# Varying an antibody Fv against Cas2

The target is the CRISPR-associated endonuclease Cas2.

Cas2 sequence: MSFIIIFDIPRNLSLVALRVNRTLKRIGANKIQHSAWRCKDLNALISIANFIKQHGGKASILEEKFVF

Starting Fv, with VH and VL each numbered sequentially: VH: QITLKESGPTLVKPTQTLTLTCTFSGFSLSTGLIELSWIRQPPGKALEWLALIFNTDIKLNNPSLKSRLTVTKDTSKNQVVLTMTNMDPVDTATYYCARGTMEPENEYWGQGTLVTVSS VL: DIQMTQSPSSLSTSVGDRVTITCRASQGIDLSLAWYQQKPGKAPKLLIYEASTLASGVASRFSGSGSGTDFTFTISSLQPEDVATYFCQQDDTKTTTFGQGTKLEIK

The two are predicted to dock like this:
């Protein structure tokens, strides 16, 4: 089962965005598009989402289901 | 007060398997995203990263050593374990464990343990 | 695999002098560069992460700069307690590599 993190990090928090991107790469997440990544490790994504929220960004985690 | 301590044998014979334990305190593996790394340093030489394990069980290994390395964790004992097979005298080094988070990595280090590989 | 090349390999200078150490990555690593201090018989101590961010409790005479492939570490005014070996480290992707180190001494 895979999950998708989507997020919005304000441009004035560029170091937060860099850190999030780097962490997503290191845990083996796959970039779908800008600010949207797929990963099987829900607990890692929850930790990243919490990091984003704590620094003033927004994040949501979705369960991926193929409908087509 | 985050602390880490490496333990295990200090002398290993060639071809034997090394098992090192990192025992830590002052943090839990149940919250956040935490990295626990194994890094070694041969006497008088550069540091060499060996492997890491995230508290979520994702593992990364130095590709030149990956067939020899296993990293596991035991959350109930606050431990991370490195196993390295087929030891050789060139593997003589001080072995460190280190803890990091998303910001920064490798902030806390154990004191290190010297492992000598000799006949 | 990303190679990290430090320069110089050793340096001898005077108290109060400005010290500059450089680190070059074999490919771009954005800002994913840290600097460590290591004294004999001790574990490395993190000084700077993300190229230029000072770690907690680290003196302001230490600084870092650079991005991409070329990075610089600076001690603005060398103190006696700064005698150590200094290492850079990259961890941009799934691997971590260290520079070979720079041994700093006072003449």
């Amino acid at each position: 089962m895979s999950f998708i993190i989507i997020f919005d990090i304000p441009r004035n928090l560029s170091l937060v965005a860099l850190r999030v991107n780097r962490t997503l790469k290191r845990i083996g997440a796959n970039k779908i598009q800008h600010s949207a990544w797929r990963c099987k490790d829900l607990n890692a994504l929850i930790s990243i989402a919490n990091f984003i929220k704590q620094h003033g960004g927004k994040a949501s985690i979705l369960e991926e289901k193929f409908v087509f | 007060q985050i602390t880490l301590k490496e333990s295990g044998p200090t002398l290993v014979k060639p071809t034997q398997t090394l098992t090192l334990t990192c025992t830590f305190s002052g943090f839990s593996l149940s919250t956040g995203l935490i990295e626990l790394s194994w890094i070694r340093q041969p006497p008088g030489k550069a540091l060499e990263w060996l492997a890491l394990i995230f508290n979520t069980d994702i593992k990364l290994n130095n590709p030149s050593l990956k067939s020899r390395l296993t990293v596991t964790k035991d959350t109930s004992k606050n431990q991370v374990v490195l196993t390295m097979t087929n030891m050789d005298p060139v593997d003589t080094a001080t072995y460190y464990c280190a803890r990091g988070t998303m910001e920064p990595e490798n902030e806390y280090w154990g004191q290190g343990t010297l492992v000598t590989v000799s006949s | 695999d990303i190679q990290m090349t430090q320069s110089p390999s050793s340096l001898s200078t005077s108290v109060g002098d400005r010290v500059t150490i450089t680190c070059r990555a074999s490919q771009g690593i954005d800002l994913s560069l840290a600097w460590y201090q290591q004294k004999p018989g001790k574990a490395p101590k993190l000084l700077i992460y993300e190229a230029s961010t000072l770690a907690s409790g680290v003196a302001s005479r230490f600084s870092g700069s650079g991005s991409g492939t070329d990075f610089t570490f600076t001690i603005s005014s060398l103190q006696p307690e700064d005698v150590a070996t200094y290492f850079c480290q990259q961890d941009d992707t799934k691997t971590t590599t260290f520079g070979q180190g720079t041994k700093l001494e006072i003449k």

Every structure here is modeled, and every verdict on binding is a prediction drawn from the modeled interface rather than a measurement.

## 1. What happens with VH L60N and VL S32N?

VH L60 only grazes Cas2 R26, and VL S32 does the same to Cas2 R22. Replacing both is predicted to boost binding over the starting design, making this the best design so far. VH N60 hydrogen-bonds to the backbone of Cas2 R26, VL N32 rests against Cas2 R22, and VH E103 now meets Cas2 F51. Two marginal positions seem to become useful, though their shares cannot be separated.

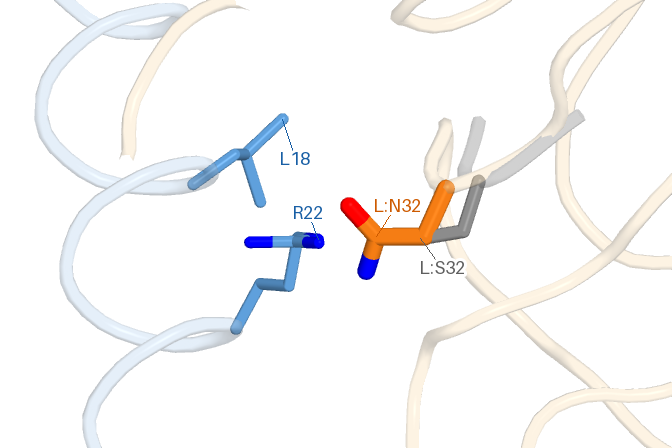
VL S32N near Cas2 L18 and R22, with the old side chain gray, the new one orange and target residues blue. These views use one predicted model apiece and draw its polar contacts as dashes; the text goes by what most predictions agree on, which may be fewer bonds.

## 2. What does VL D91N do?

VL D91 lies against Cas2 R22 and R26 and forms a salt bridge with the former. The mutant is expected to be a stronger binder and is carried forward. VL N91 trades those contacts for a backbone hydrogen bond with Cas2 R26, while VL N32 and VH M102 gain hydrogen bonds to Cas2 R22. A neutral amide may free that arginine to engage other partners.

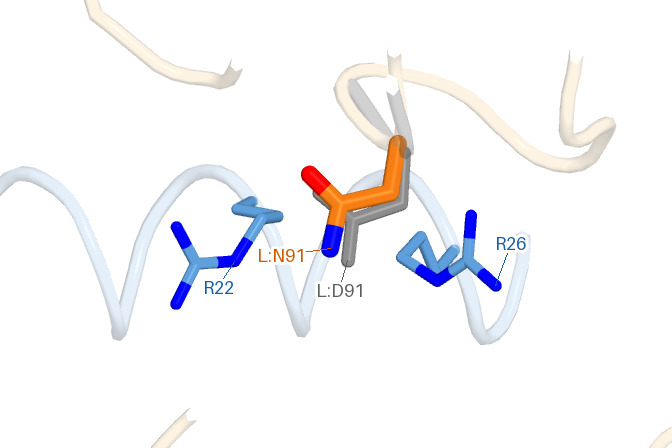
VL D91N beside Cas2 R22 and R26.

## 3. How does VH P104W fare?

VH P104 brushes Cas2 R19 and R22. With tryptophan there, the design scores about level with the best so far, which stays unchanged. The new ring lies against Cas2 R22, as aromatic rings often do with arginine, but apparently brings no net benefit.

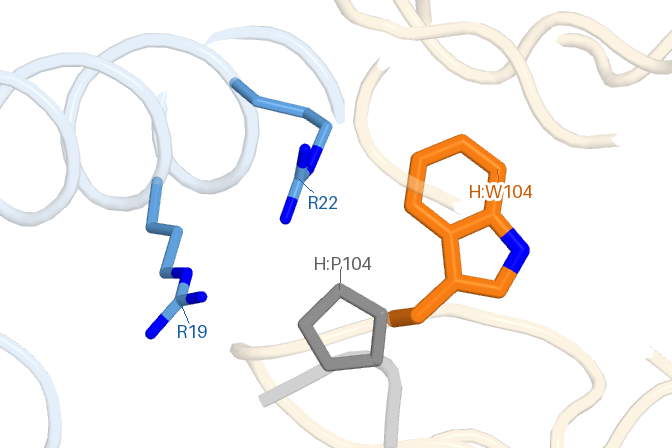
VH P104W with Cas2 R19 and R22.

## 4. What follows from VH G32N and VL E50D?

VH G32 makes a backbone hydrogen bond with Cas2 S47. VL E50 touches Cas2 L18 and R19 and forms salt bridges with R19 and R22. Predicted binding hardly moves, and the pair is set aside. VH N32 loses the hydrogen bond, but VL D50 keeps both salt bridges, suggesting that a shorter acid can serve here.

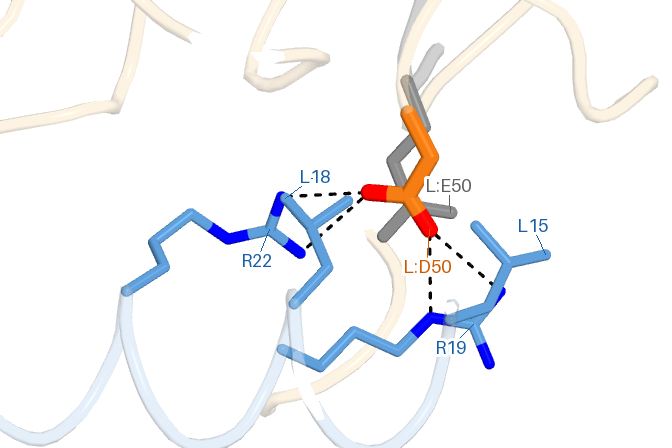
VL E50D among Cas2 L15, L18, R19 and R22.

## 5. Where do VH E103D and VL T95D rank?

VH E103 rests on Cas2 F51, and VL T95 skims Cas2 R26. This mutant is predicted to bind about as well as the best design so far and is not kept. VH D103 exchanges its packing for a salt bridge with Cas2 R19, VL D95 finds no lasting partner, and VH N60 loses its hydrogen bond. The gains and losses may cancel.

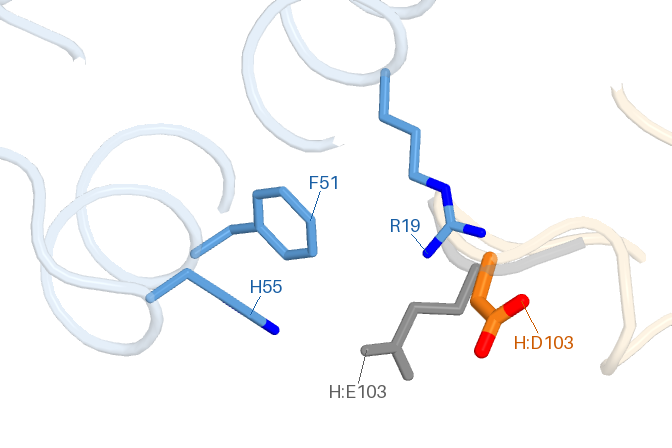
VH E103D near Cas2 R19, F51 and H55.

## 6. What is the effect of VH E35Y and VL D92Y?

Both original acids form salt bridges, VH E35 with Cas2 R26 and VL D92 with Cas2 K25. The mutant scores far below the best design so far and is dropped. Each tyrosine touches and hydrogen-bonds to the same partner, but carries no charge. Giving up both neighboring charge pairs at once is a plausible cause.

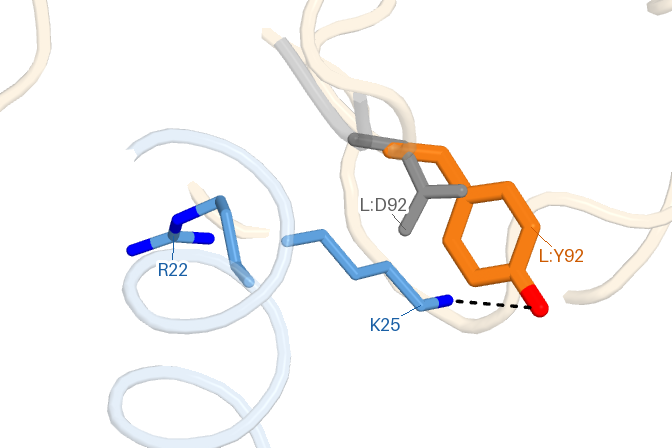
VL D92Y beside Cas2 R22 and K25.

## 7. How do VH I58V and VL N32S compare?

VH I58 sits against Cas2 I27 and D41, while VL N32 touches and hydrogen-bonds to Cas2 R22. Shortening both is predicted to diminish binding, so neither substitution stays. Valine keeps the same neighbors, and serine keeps the hydrogen bond without the packing. The smaller side chains probably fit less snugly, though either could be responsible.

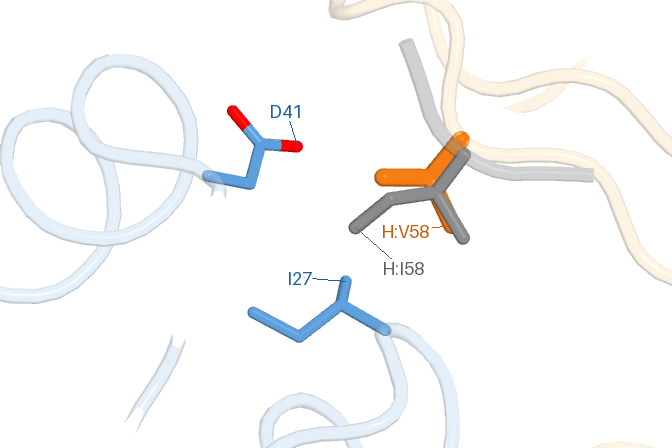
VH I58V with Cas2 I27 and D41.

## 8. What comes of VH M102T and VL D30I?

VH M102 nestles among Cas2 V20, T23, I48 and F51, and VL D30 touches Cas2 L18. A much weaker binder is expected, and the pair is discarded. VL I30 still meets the leucine, but VH T102 packs against Cas2 T23 alone. The likeliest explanation is that threonine is too short to cover this largely hydrophobic patch.

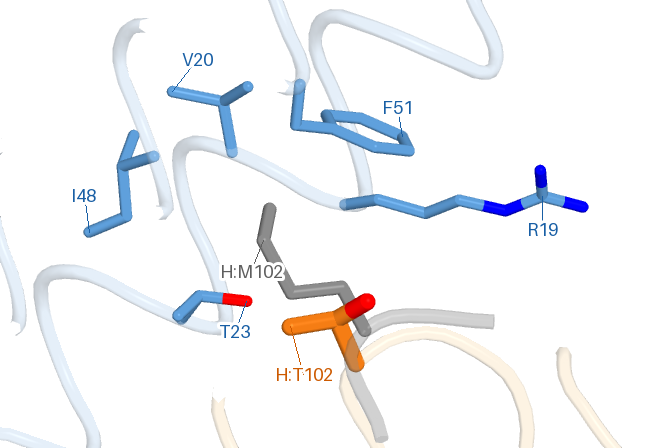
VH M102T facing Cas2 R19, V20, T23, I48 and F51.

## 9. What do VH D57G and VH N106D do?

VH D57 only just reaches Cas2 D41, and VH N106 has no stable target contact. The mutant is predicted to bind better and becomes the best design so far. Neither new residue holds a contact with Cas2, so direct interactions do not explain the gain. Elsewhere, VH L33 reaches Cas2 I48, VH E103 hydrogen-bonds to Cas2 H55, and VL D92 adds a backbone hydrogen bond with Cas2 K25. The loops may be settling differently.

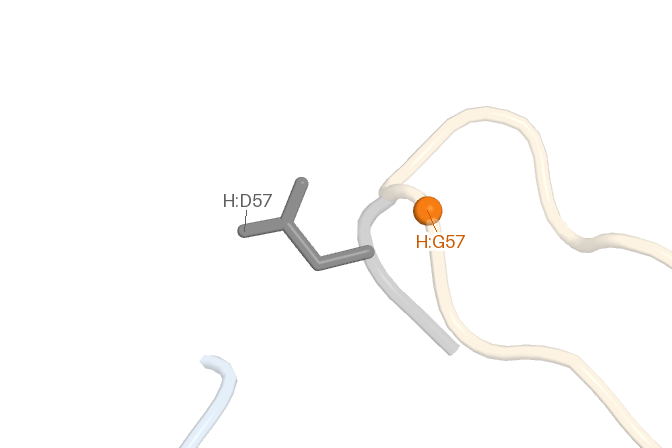
VH D57G, with no Cas2 residue close enough to draw.

## 10. How do VH N60W and VL K94Q fare?

VH N60 hydrogen-bonds to the backbone of Cas2 R26, while VL K94 skirts Cas2 K25, R26 and G28. The prediction is essentially a tie, and the pair is left behind. Tryptophan preserves the bond and adds packing on Cas2 I27 and G28, and glutamine leans on Cas2 R26. Backbone hydrogen bonds lost at VL D92 and VL T95 may offset these gains.

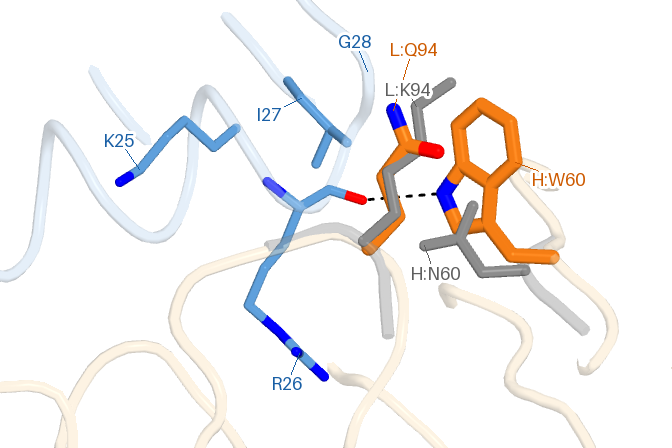
VH N60W and VL K94Q around Cas2 K25, R26, I27 and G28.

## 11. What happens with VH I58F and VL E50R?

VH I58 contacts Cas2 I27 and D41, and VL E50 pairs its charge with Cas2 R19 and R22. Together the substitutions are predicted to diminish binding sharply, and they are rejected. VL R50 retains only Cas2 L18, and VH F58 lies on Cas2 R26 and I27. The Fv shifts, losing hydrogen bonds to Cas2 D41 and S47. Repulsion between arginines is a likely contributor, though the bulkier ring may matter too.

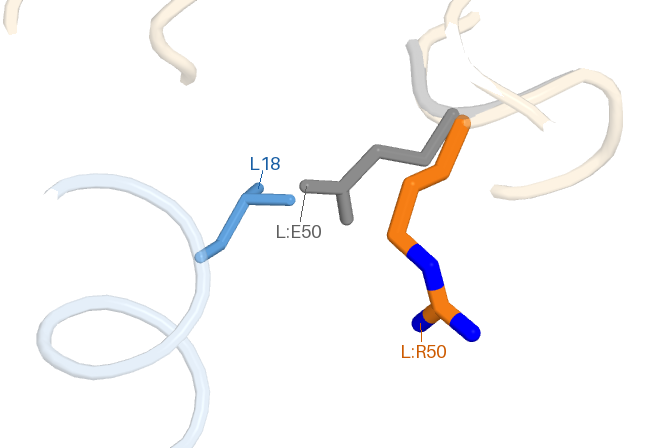
VL E50R near Cas2 L18, with the old binder laid onto the new pose.

## 12. Where do VH M102Y and VL D92Y rank?

VH M102 covers Cas2 V20, T23, I48 and F51, while VL D92 holds Cas2 K25 through a salt bridge and a backbone hydrogen bond. Predicted to bind far worse, this mutant goes no further. The Fv moves, with VH Y102 against Cas2 R22 and VL Y92 scarcely reaching the lysine. A rigid ring may not fit where flexible methionine does, although the lost salt bridge complicates that reading.

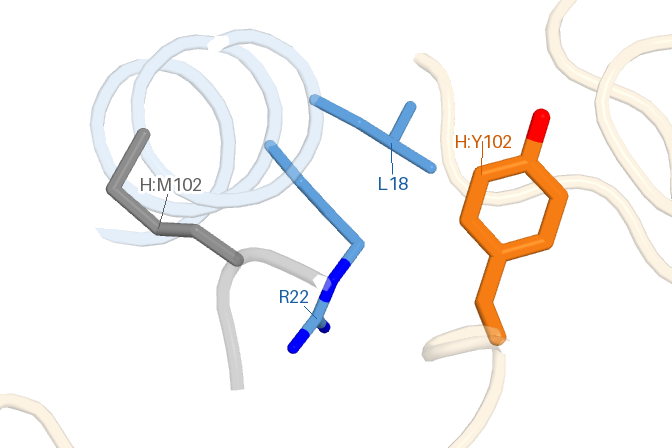
VH M102Y near Cas2 L18 and R22, with the old binder overlaid on the new pose.

## 13. What does VH T56M do?

VH T56 hydrogen-bonds to Cas2 D41 and fits against D41, N43 and A44. Methionine scores below the best design so far, so threonine stays. VH M56 lies on Cas2 A44 and S47, and VH L33 moves from Cas2 A44 to T23. Leaving Cas2 N43 and displacing a neighbor may account for the drop.

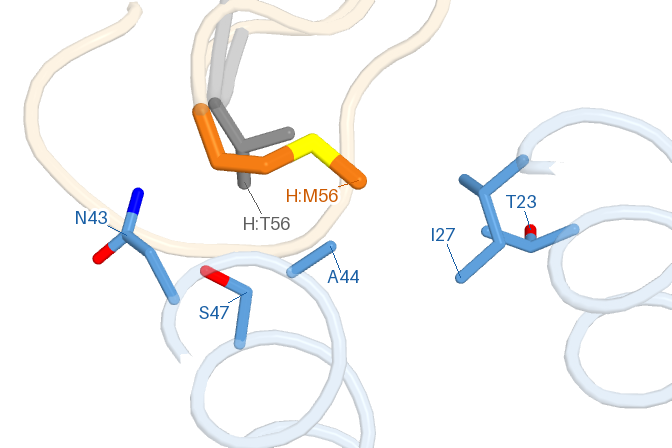
VH T56M among Cas2 T23, I27, N43, A44 and S47, with the old binder superimposed on the new pose.

## 14. What follows from VH E103Y and VL N91H?

VH E103 forms a salt bridge with Cas2 R19 and also engages F51 and H55, while VL N91 has a backbone hydrogen bond with Cas2 R26. A comparable binder is expected, and neither substitution is adopted. Tyrosine gives up the salt bridge but lies against both Cas2 rings, and histidine keeps the backbone bond while touching Cas2 R22. Extra packing may make up for the missing charge pair.

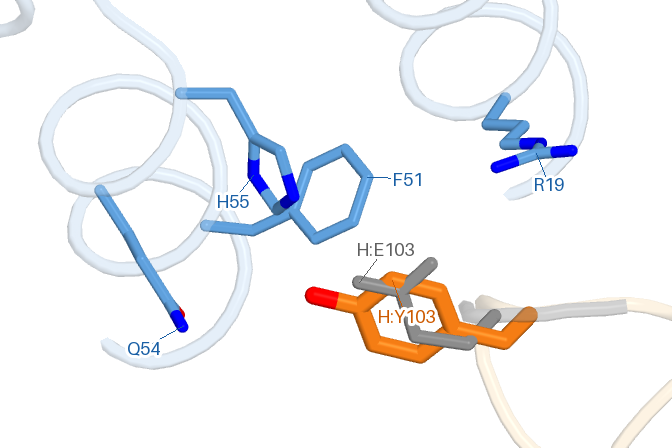
VH E103Y with Cas2 R19, F51, Q54 and H55.

## 15. How do VH T56V and VL Y49E compare?

VH T56 hydrogen-bonds to Cas2 D41, and the framework residue VL Y49 grazes Cas2 R19. Predicted binding stays about the same, so the best design so far stands. VL E49 has no steady partner. Valine cannot make the hydrogen bond but still fits against Cas2 D41, N43 and A44, hinting that shape matters more here than the hydroxyl.

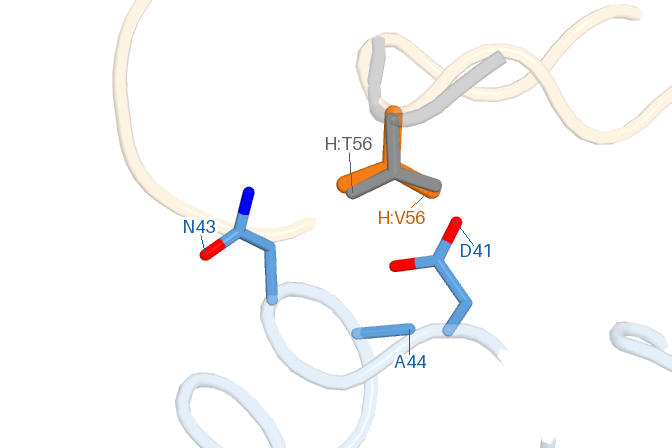
VH T56V beside Cas2 D41, N43 and A44.

## 16. What comes of VL D30E and VL D92Y?

VL D30 rests on Cas2 L18, and VL D92 pairs with Cas2 K25. VL D30E/D92Y scores roughly even with the best design so far and is not retained. Glutamate all but leaves the leucine, and tyrosine simply lies along the lysine. Since VL D92Y is tolerated here, it probably does not explain the large drops in mutants 6 and 12 by itself.

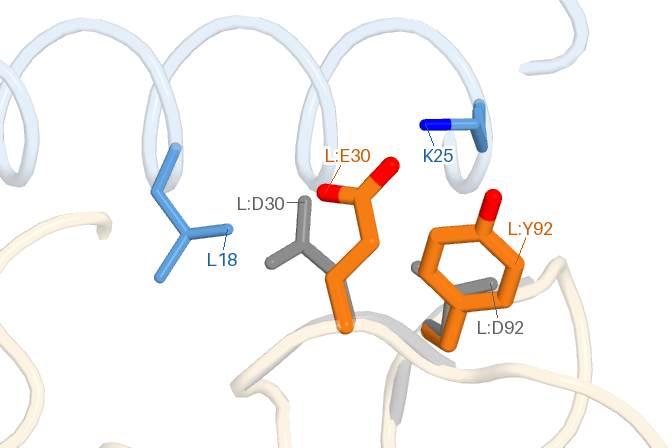
VL D30E/D92Y with Cas2 L18 and K25.

## 17. What is the effect of VH E35W and VH T56Y?

VH E35 forms a salt bridge with Cas2 R26, and VH T56 a hydrogen bond with Cas2 D41. VH E35W/T56Y is predicted to leave binding much as it is, and is set aside. Tryptophan lies against the arginine, while tyrosine touches Cas2 N43 and A44 and hydrogen-bonds to S47. These contacts may compensate for lost polar ones, including backbone hydrogen bonds between VL and Cas2 R26.

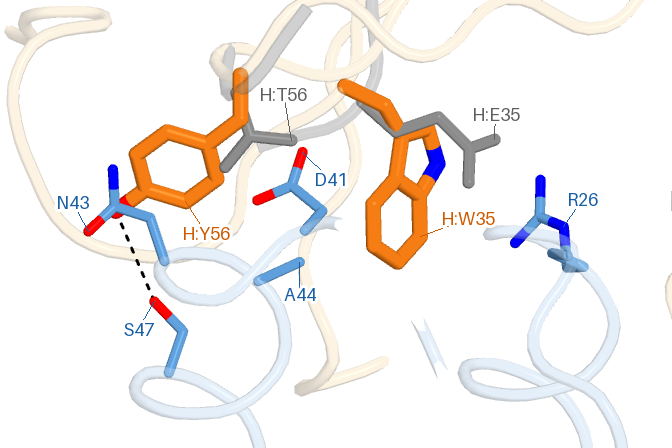
VH E35W/T56Y near Cas2 R26, D41, N43, A44 and S47.

## 18. How does VH E35D fare?

VH E35 pairs its charge with Cas2 R26. The shorter acid is expected to bind about equally well and is not carried forward. The salt bridge survives, which may be why the loss of backbone hydrogen bonds between that arginine and VL N91, T93 and T95 has little effect.

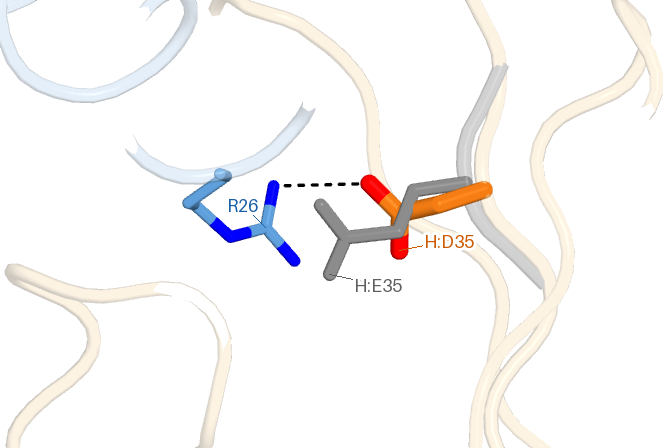
VH E35D beside Cas2 R26.

## What Cas2 wants from a binder

The best design overall is mutant 9, which carries VH D57G/L60N/N106D and VL S32N/D91N. It is predicted to bind far better than the starting Fv, and its interface is modeled with confidence.

Final sequence: VH: QITLKESGPTLVKPTQTLTLTCTFSGFSLSTGLIELSWIRQPPGKALEWLALIFNTGIKNNNPSLKSRLTVTKDTSKNQVVLTMTNMDPVDTATYYCARGTMEPEDEYWGQGTLVTVSS VL: DIQMTQSPSSLSTSVGDRVTITCRASQGIDLNLAWYQQKPGKAPKLLIYEASTLASGVASRFSGSGSGTDFTFTISSLQPEDVATYFCQQNDTKTTTFGQGTKLEIK

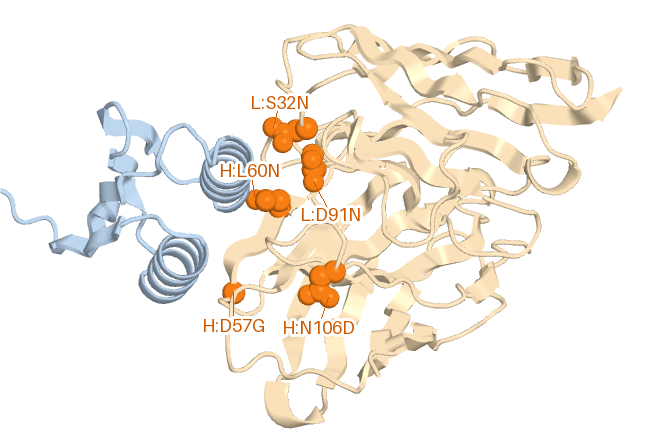
The final complex, with Cas2 pale blue, the Fv pale orange and side chains that differ from the start as orange spheres.

The predictions favor a flexible hydrophobic side chain, methionine, at VH 102, spanning Cas2 V20, T23, I48 and F51. They also favor acids along the target's basic helix: VL 50 facing Cas2 R19 and R22, VH 35 facing Cas2 R26, and VL 92 facing Cas2 K25. Aspartate or glutamate serves at the first two, and in some combinations an aromatic residue can replace one of the last two.

Between these charges, neutral hydrogen-bonding groups do well in the models. The clearest case is asparagine over aspartate at VL 91, while asparagines at VL 32 and VH 60 are supported as a pair. VH D57G/N106D also helps as a pair, apparently indirectly. Near Cas2 D41, the preferred choices are isoleucine at VH 58 and a residue at VH 56 that stays against Cas2 N43 and A44, as threonine, valine and tyrosine do.

The predictions argue against methionine at VH 56, against shrinking VH 58 and VL 32 together, and against replacing the acids at both VH 35 and VL 92 with tyrosine. Although the evidence comes only from double substitutions, they also disfavor a positive charge at VL 50 and any residue at VH 102 that abandons the hydrophobic patch.